# Minibinder design against a Streptomyces AMP-binding protein

The target is an AMP-binding protein from Streptomyces sp. NRRL S-1022, possibly a single domain of it.

Target sequence: VPREVTRSPEEFLDLLVEQRVTVLSQTPSAFRSLVSAAASGDERIDRLALRSVVFAGEKLEFGELRPWVQRLGLDRPALVNMYGIT

Starting binder: SSNNLLLLPGNPVVVGGNPTFAATDPDDITEEELSLVIQILALMQEIMKSGRSPKYKKKLRDLVEKNEDLLKTSKNLKKFAKSVKLFRKLIAQ

The predicted pose of the binder on its target:
């Protein structure tokens, strides 16, 4: 039976690595913790298998993604804004 | 490597007070298949953020019906399709 599961940002980063998640859908608000980890040099970011990150549920302000893009670029993961087209 | 998507789908993960959805696509996923996964995950996100708005529930239903053959027959989407079905049952209540 489905149930909601709460994860801290650190637990979630571990899950992304352990489960080899390739497609992630998050609000920009939730994604900030991964941006912060990337900006701070967290080594787990280098072990991610992400190919696509999907943003929905909130308006995406592209400036918030700058630290992520500076470390990881735009090719992998691809950053897909789905707000307003769902 | 697995030919099936791994998903946290019937069990939404809450991170920082926000619902989150995830999948693991195989290396040979097609562009059409990946696009569908992306759209469905985005709609799942919108459904949960909107408190299960009928508008977004209808959009998910319409998208699933439009792509019924792909969801039923694709080896790459087998686990994902089961997870989508479970999620739809969750939000029908």
């Amino acid at each position: 039976v489905p149930r909601e599961v709460t994860r801290s940002p650190e637990e979630f980063l571990d899950l992304l690595v352990e489960q080899r998640v390739t497609v992630l859908s998050q609000t920009p608000s939730a994604f900030r913790s991964l941006v912060s980890a990337a900006a701070s040099g967290d080594e787990r970011i280098d072990r991610l298998a992400l190919r696509s990150v999907v943003f929905a549920g909130e308006k995406l302000e592209f400036g918030e993604l700058r630290p992520w893009v500076q470390r990881l670029g735009l090719d992998r993961p691809a950053l897909v804004n789905m707000y307003g087209i769902t | 490597s697995s030919n099936n998507l791994l998903l946290l789908p019937g069990n939404p993960v809450v991170v920082g007070g926000n619902p989150t959805f995830a999948a693991t696509d195989p290396d040979d996923i097609t562009e059409e298949e990946l696009s569908l996964v992306i759209q469905i995950l985005a709609l799942m996100q919108e459904i949960m953020k909107s408190g299960r708005s009928p508008k977004y529930k209808k959009k998910l239903r319409d998208l699933v019906e439009k792509n019924e053959d792909l969801l039923k027959t694709s080896k790459n989407l087998k686990k994902f399709a089961k997870s989508v079905k479970l999620f739809r049952k969750l939000i029908a209540q």

All structures here are computed, and every change in binding is a model's prediction rather than a measurement.

## Helix 2 and its neighbours

The first candidate is L34→M + I38→L. In helix 2, L34 grazes target V23, while I38 rests against target V54 and M82. Predicted binding is much weaker than for the starting design, which stays the reference. No reliable pose emerges. Both mutations remain hydrophobic, so shape may matter here.

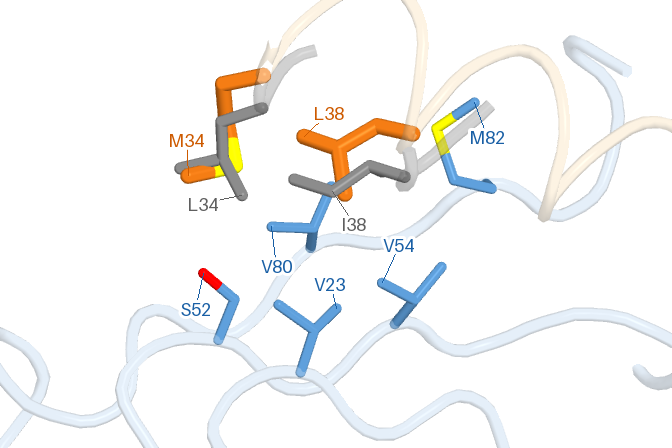
L34→M + I38→L overlaid on the reference pose, with old side chains gray, new ones orange and target V23, V54 and M82 blue. In every panel, a dashed line is a polar contact in that particular model; the text counts only contacts that most of the models share.

Q39→I + K59→N alters a glutamine that brushes target M82 and a helix 3 lysine that lies against target T86, hydrogen-bonding to its backbone. The modelled interface deteriorates sharply. I39 only skims target M82 and I85, N59 makes no lasting contact, and binder D27 loses its salt bridge to target R51. Asparagine may be too short to replace the lysine.

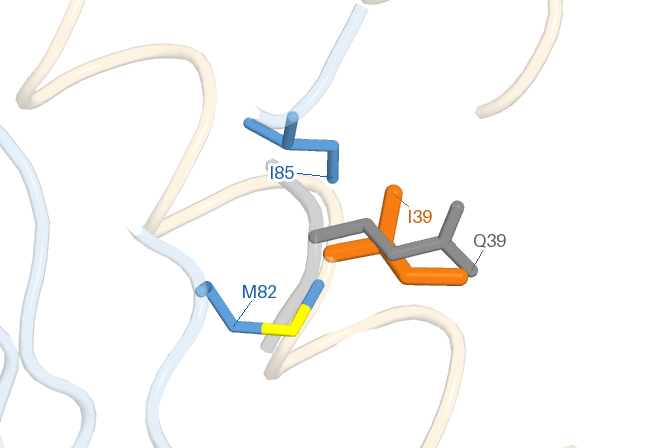
Q39→I beside target M82 and I85.

## The loops and helix 1

In L8→D + T24→H, the helix 1 leucine lightly touches target L15, and the loop threonine hydrogen-bonds to the backbone of target Q19 and R20. The pair is predicted to be neutral and is not kept. D8 has no steady partner, but H24 retains the R20 bond and leans on target T22, which may explain the tolerance.

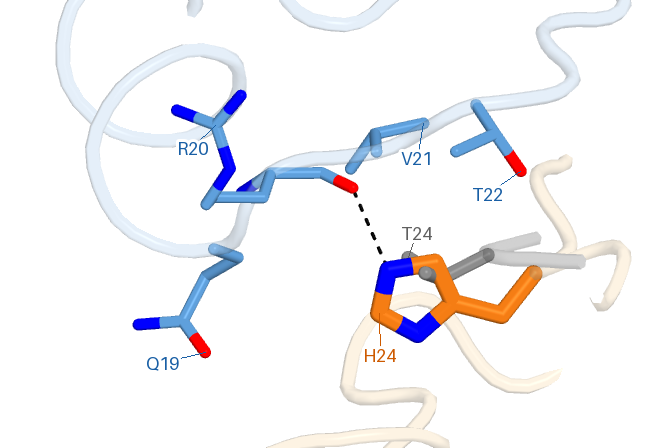
T24→H near target Q19, R20 and T22.

G16→K adds a side chain in the loop between the binder's strands, where glycine just reaches target R7. It is predicted to be very harmful, and the binder cannot be placed with confidence. The turn may need glycine's flexibility, or lysine may crowd the target.

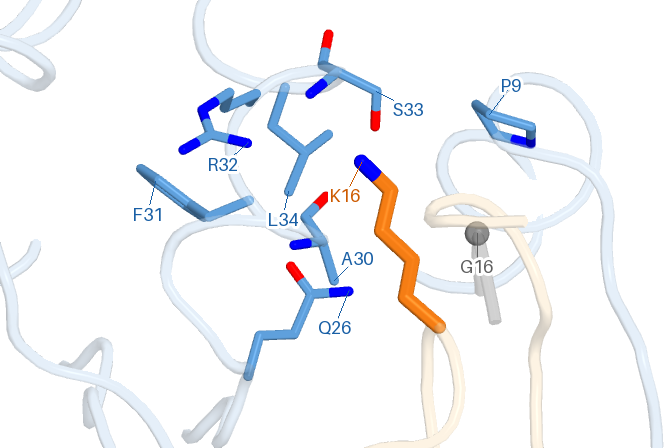
G16→K overlaid on the reference pose, near target P9, Q26, A30 and S33.

N11→D + T24→V changes loop residues that hydrogen-bond to the target backbone, N11 at R3 and T24 at Q19 and R20. Predicted binding is far weaker, with no dependable pose. Neither new side chain normally donates a hydrogen bond, so either could be responsible.

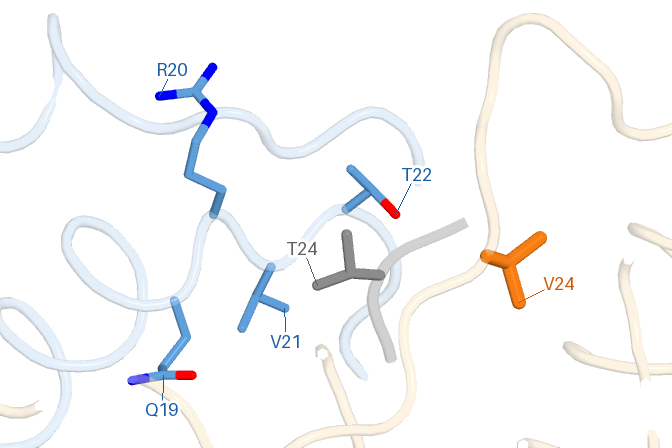
T24→V overlaid on the reference pose, near target Q19, R20 and T22.

## Around target V23 and the N-terminal segment

L34→F + L41→V replaces helix 2 leucines that meet target V23, L34 marginally and L41 fully. The combination is predicted to be strongly deleterious. F34 now covers V23, V41 sits against target S25, and binder L6 leaves target Q19. The redistributed bulk may seat the helix poorly, though the contacts give no clear explanation.

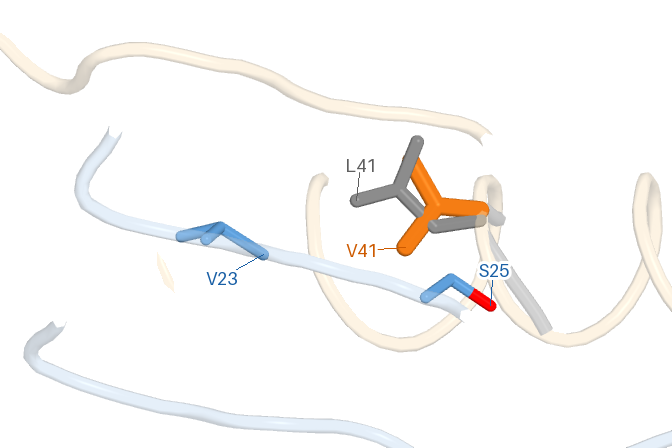
L41→V beside target V23 and S25.

L6→F + T24→R enlarges both the leucine resting on target Q19 and the threonine bonded to the target's Q19–R20 backbone. The modelled interface deteriorates severely, leaving the pose uncertain. Crowding is plausible, as is repulsion between the new arginine and target R20.

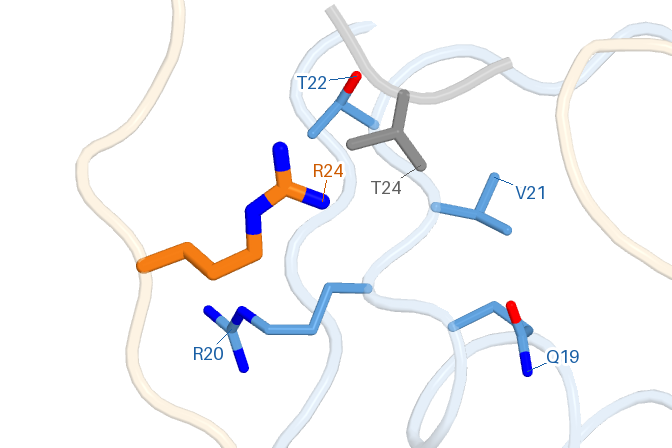
T24→R overlaid on the reference pose, near target Q19, R20 and T22.

P9→L + R52→Y changes a helix 1 proline and a loop arginine, neither in steady contact with the target. Predicted binding is stronger, and this candidate becomes the reference. Y52 settles against target V1 and P2, while binder N11 and P12 gain packing with target R3 and E4. An aromatic ring suits a proline surface, but L9, though still without a steady contact, could contribute through the fold.

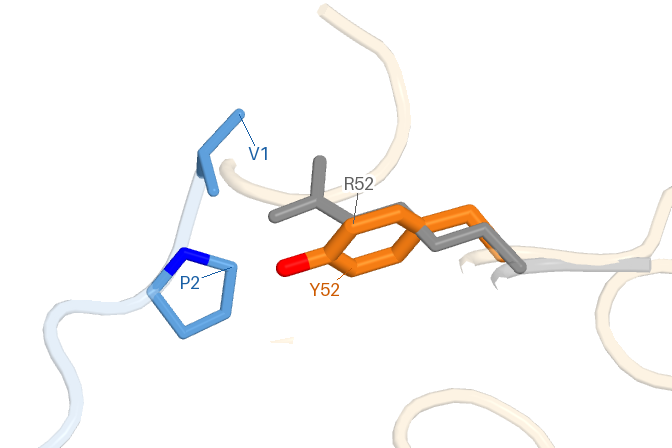
R52→Y beside target V1 and P2.

## Strand 1 and the middle of helix 2

V15→R puts a long, charged side chain where strand 1 lies against target F12. It is predicted to be highly deleterious. R15 finds no stable partner, and binder P12 loses its backbone bond to target V5. Losing the nonpolar contact seems to loosen the neighbouring segment.

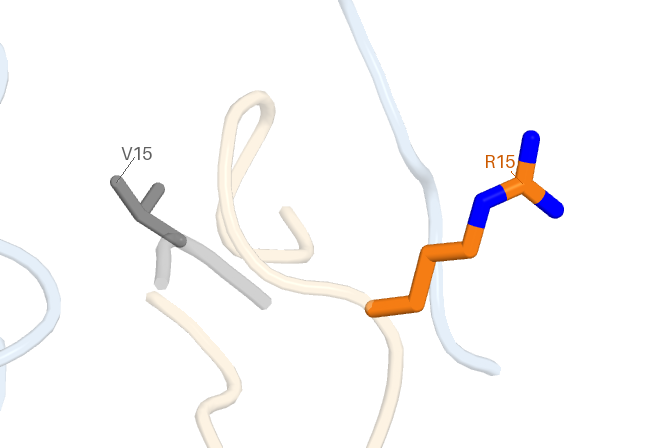
V15→R with the reference binder overlaid on the new pose, where no target residue is close enough to draw.

V15→A instead shrinks the valine that touches target F12. Predicted binding is again much weaker. A15 makes no lasting contact, and binder N11 and P12 lose contacts with target R3 and E4. Both results suggest a need for valine's nonpolar bulk and strand-favoring shape.

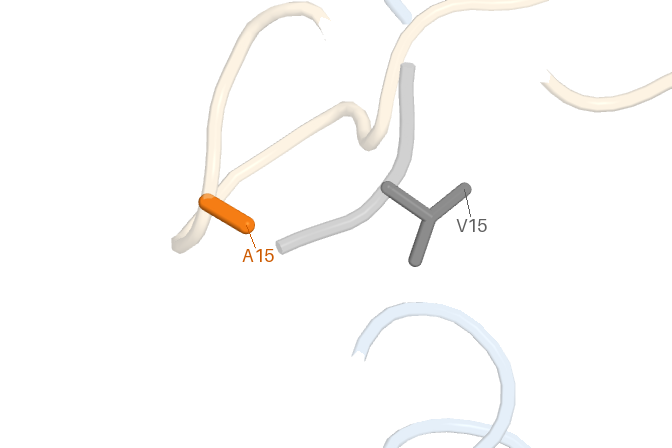
V15→A with the reference binder overlaid on the new pose, with no target residue in drawing range.

Q45→T shortens a helix 2 residue that touches and hydrogen-bonds to target S25, Q26 and A56. The modelled interface improves, and the mutation joins the reference. T45 keeps the S25 bond and the packing against A56, while the backbone of binder L41 gains a bond to S25. A compact polar side chain probably lets the helix fit more snugly.

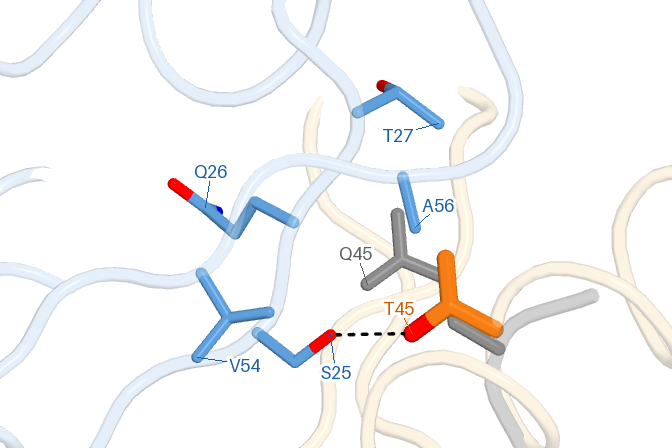
Q45→T among target S25, Q26, T27 and A56.

V13→L lengthens the strand 1 residue nestled against target R7 and F12. It is predicted to be very harmful. L13 holds neither contact, and binder L8 parts from target L15. Leucine is hydrophobic too, so the site likely favors valine's compact, β-branched shape.

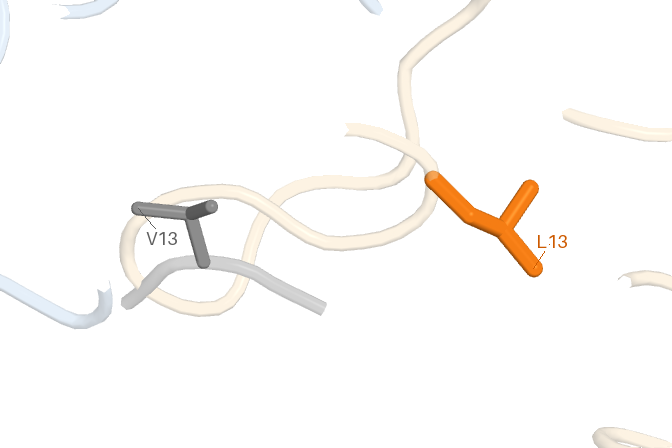
V13→L with the reference binder overlaid on the new pose, with no target residue near enough to show.

## Strand 2 and its surroundings

F21→T + A42→R alters the strand 2 residue whose backbone pairs with target S25 and the helix 2 alanine against target M82. Predicted binding is far weaker, and no credible pose forms. Arginine may not fit the alanine's space, or removing the ring may undermine the binder's own packing.

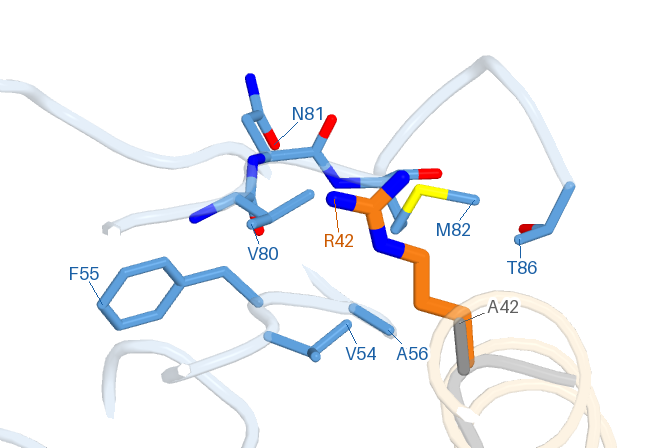
A42→R overlaid on the reference pose, near target V54, A56, M82 and T86.

N18→L + T20→K changes polar residues in strand 2. N18 hydrogen-bonds to target T27 and touches A30, while T20 bonds to target Q26 and touches F12. The modelled interface deteriorates greatly, with no trustworthy placement. Leucine cannot make the side-chain bond, and lysine is probably too long for the threonine's site.

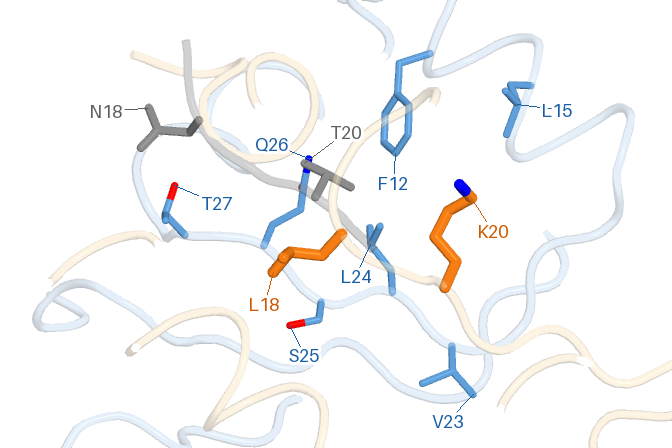
N18→L + T20→K overlaid on the reference pose, near target F12, Q26 and T27.

In D27→R + Y52→H, the loop aspartate forms a salt bridge with target R51, and the tyrosine covers target P2. The pair is predicted to be strongly deleterious. R27 only grazes R51, and both H52 and binder F87 lose touch with P2. Like-charge repulsion and a smaller, more polar ring could each contribute.

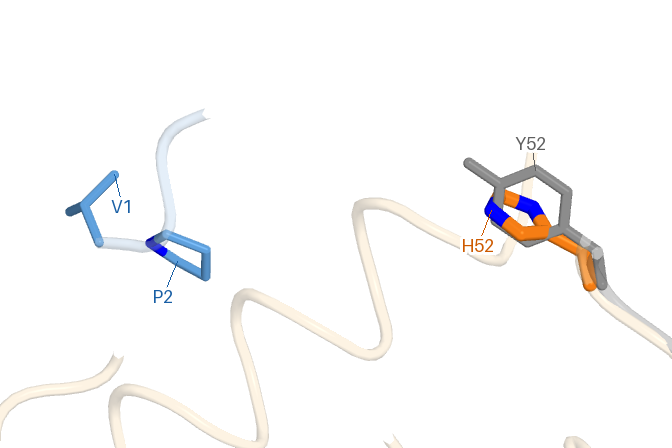
Y52→H beside target V1 and P2.

F21→Y + T24→L changes the residue paired by its backbone with target S25 and the threonine bonded to the backbone of target R20. Predicted binding is much weaker, and the pose is unresolved. Leucine cannot supply threonine's hydrogen bond, but the pair leaves the cause open.

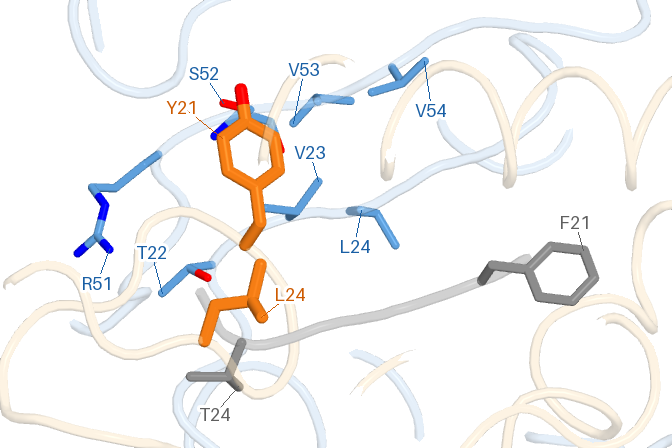
F21→Y + T24→L overlaid on the reference pose, near target T22, V23 and R51.

A23→V + E46→K involves an alanine whose backbone pairs with target T22 and V23, and a helix 2 glutamate that touches target A56 and bonds to G57 and T86. This candidate is predicted to be harmful. The new valine keeps the pairing and adds packing against target V23. K46 trades the G57 bond for one to the backbone of target M82. Most contacts survive, so they do not readily explain the decline.

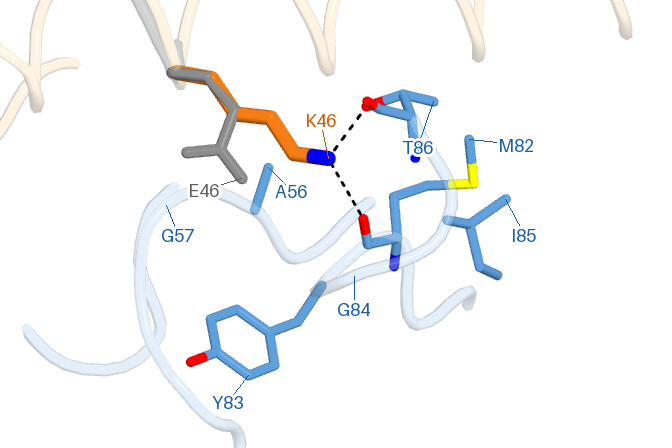
E46→K among target A56, G57, M82 and T86.

F21→Y alone adds just a hydroxyl to the residue paired with target S25. The modelled interface deteriorates sharply, with no reliable pose. This mutation therefore suffices to explain the earlier result with T24→L. Since neither tyrosine nor threonine has been tolerated, the ring may fill a tight nonpolar space that supports the strand.

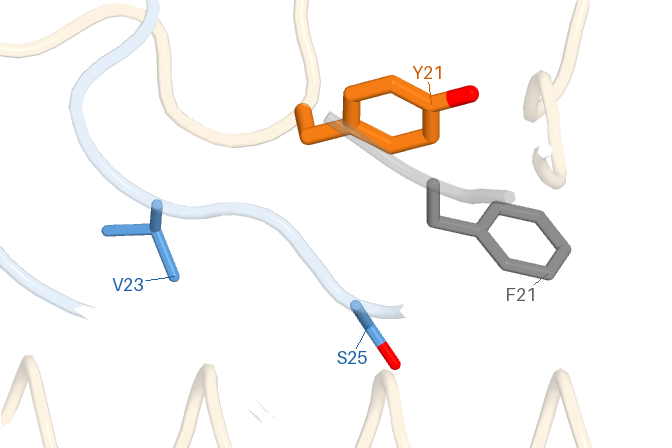
F21→Y overlaid on the reference pose, beside target V23 and S25.

## The resulting interface

The best design carries P9→L + Q45→T + R52→Y. Its interface is confidently modelled, and predicted binding is much stronger than at the start.

Final binder: SSNNLLLLLGNPVVVGGNPTFAATDPDDITEEELSLVIQILALMTEIMKSGYSPKYKKKLRDLVEKNEDLLKTSKNLKKFAKSVKLFRKLIAQ

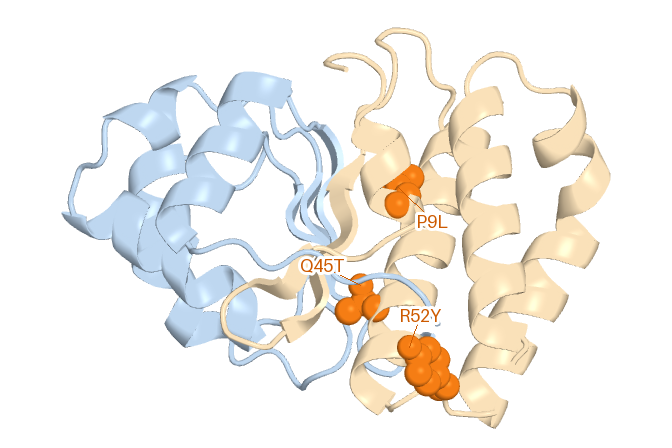
The final complex, with the target pale blue, the binder pale orange and the changed side chains as orange spheres.

The predictions favor a binder that pairs its backbone with target V5 and R7 on one side and T22, V23 and S25 on the other. Single mutations support valine at binder positions 13 and 15 against target F12, glycine at 16, phenylalanine at 21, and threonine at 45 beside target S25 and A56.

Evidence from paired mutations is less direct. It favors binder Y52 over target P2, and nonpolar I38, L41 and A42 against target V23, V54 and M82. It also favors keeping the polar links from binder N11, N18, T20, D27 and K59 to target R3, T27, Q26, R51 and T86, respectively. Position 24 appears to accept threonine or histidine, both able to bond to the target backbone.

The predictions argue against long positive side chains on the binder's strands or their turn, like charge opposite target R51, and assuming that conservative swaps are safe, since even V13→L and F21→Y are predicted to be very harmful.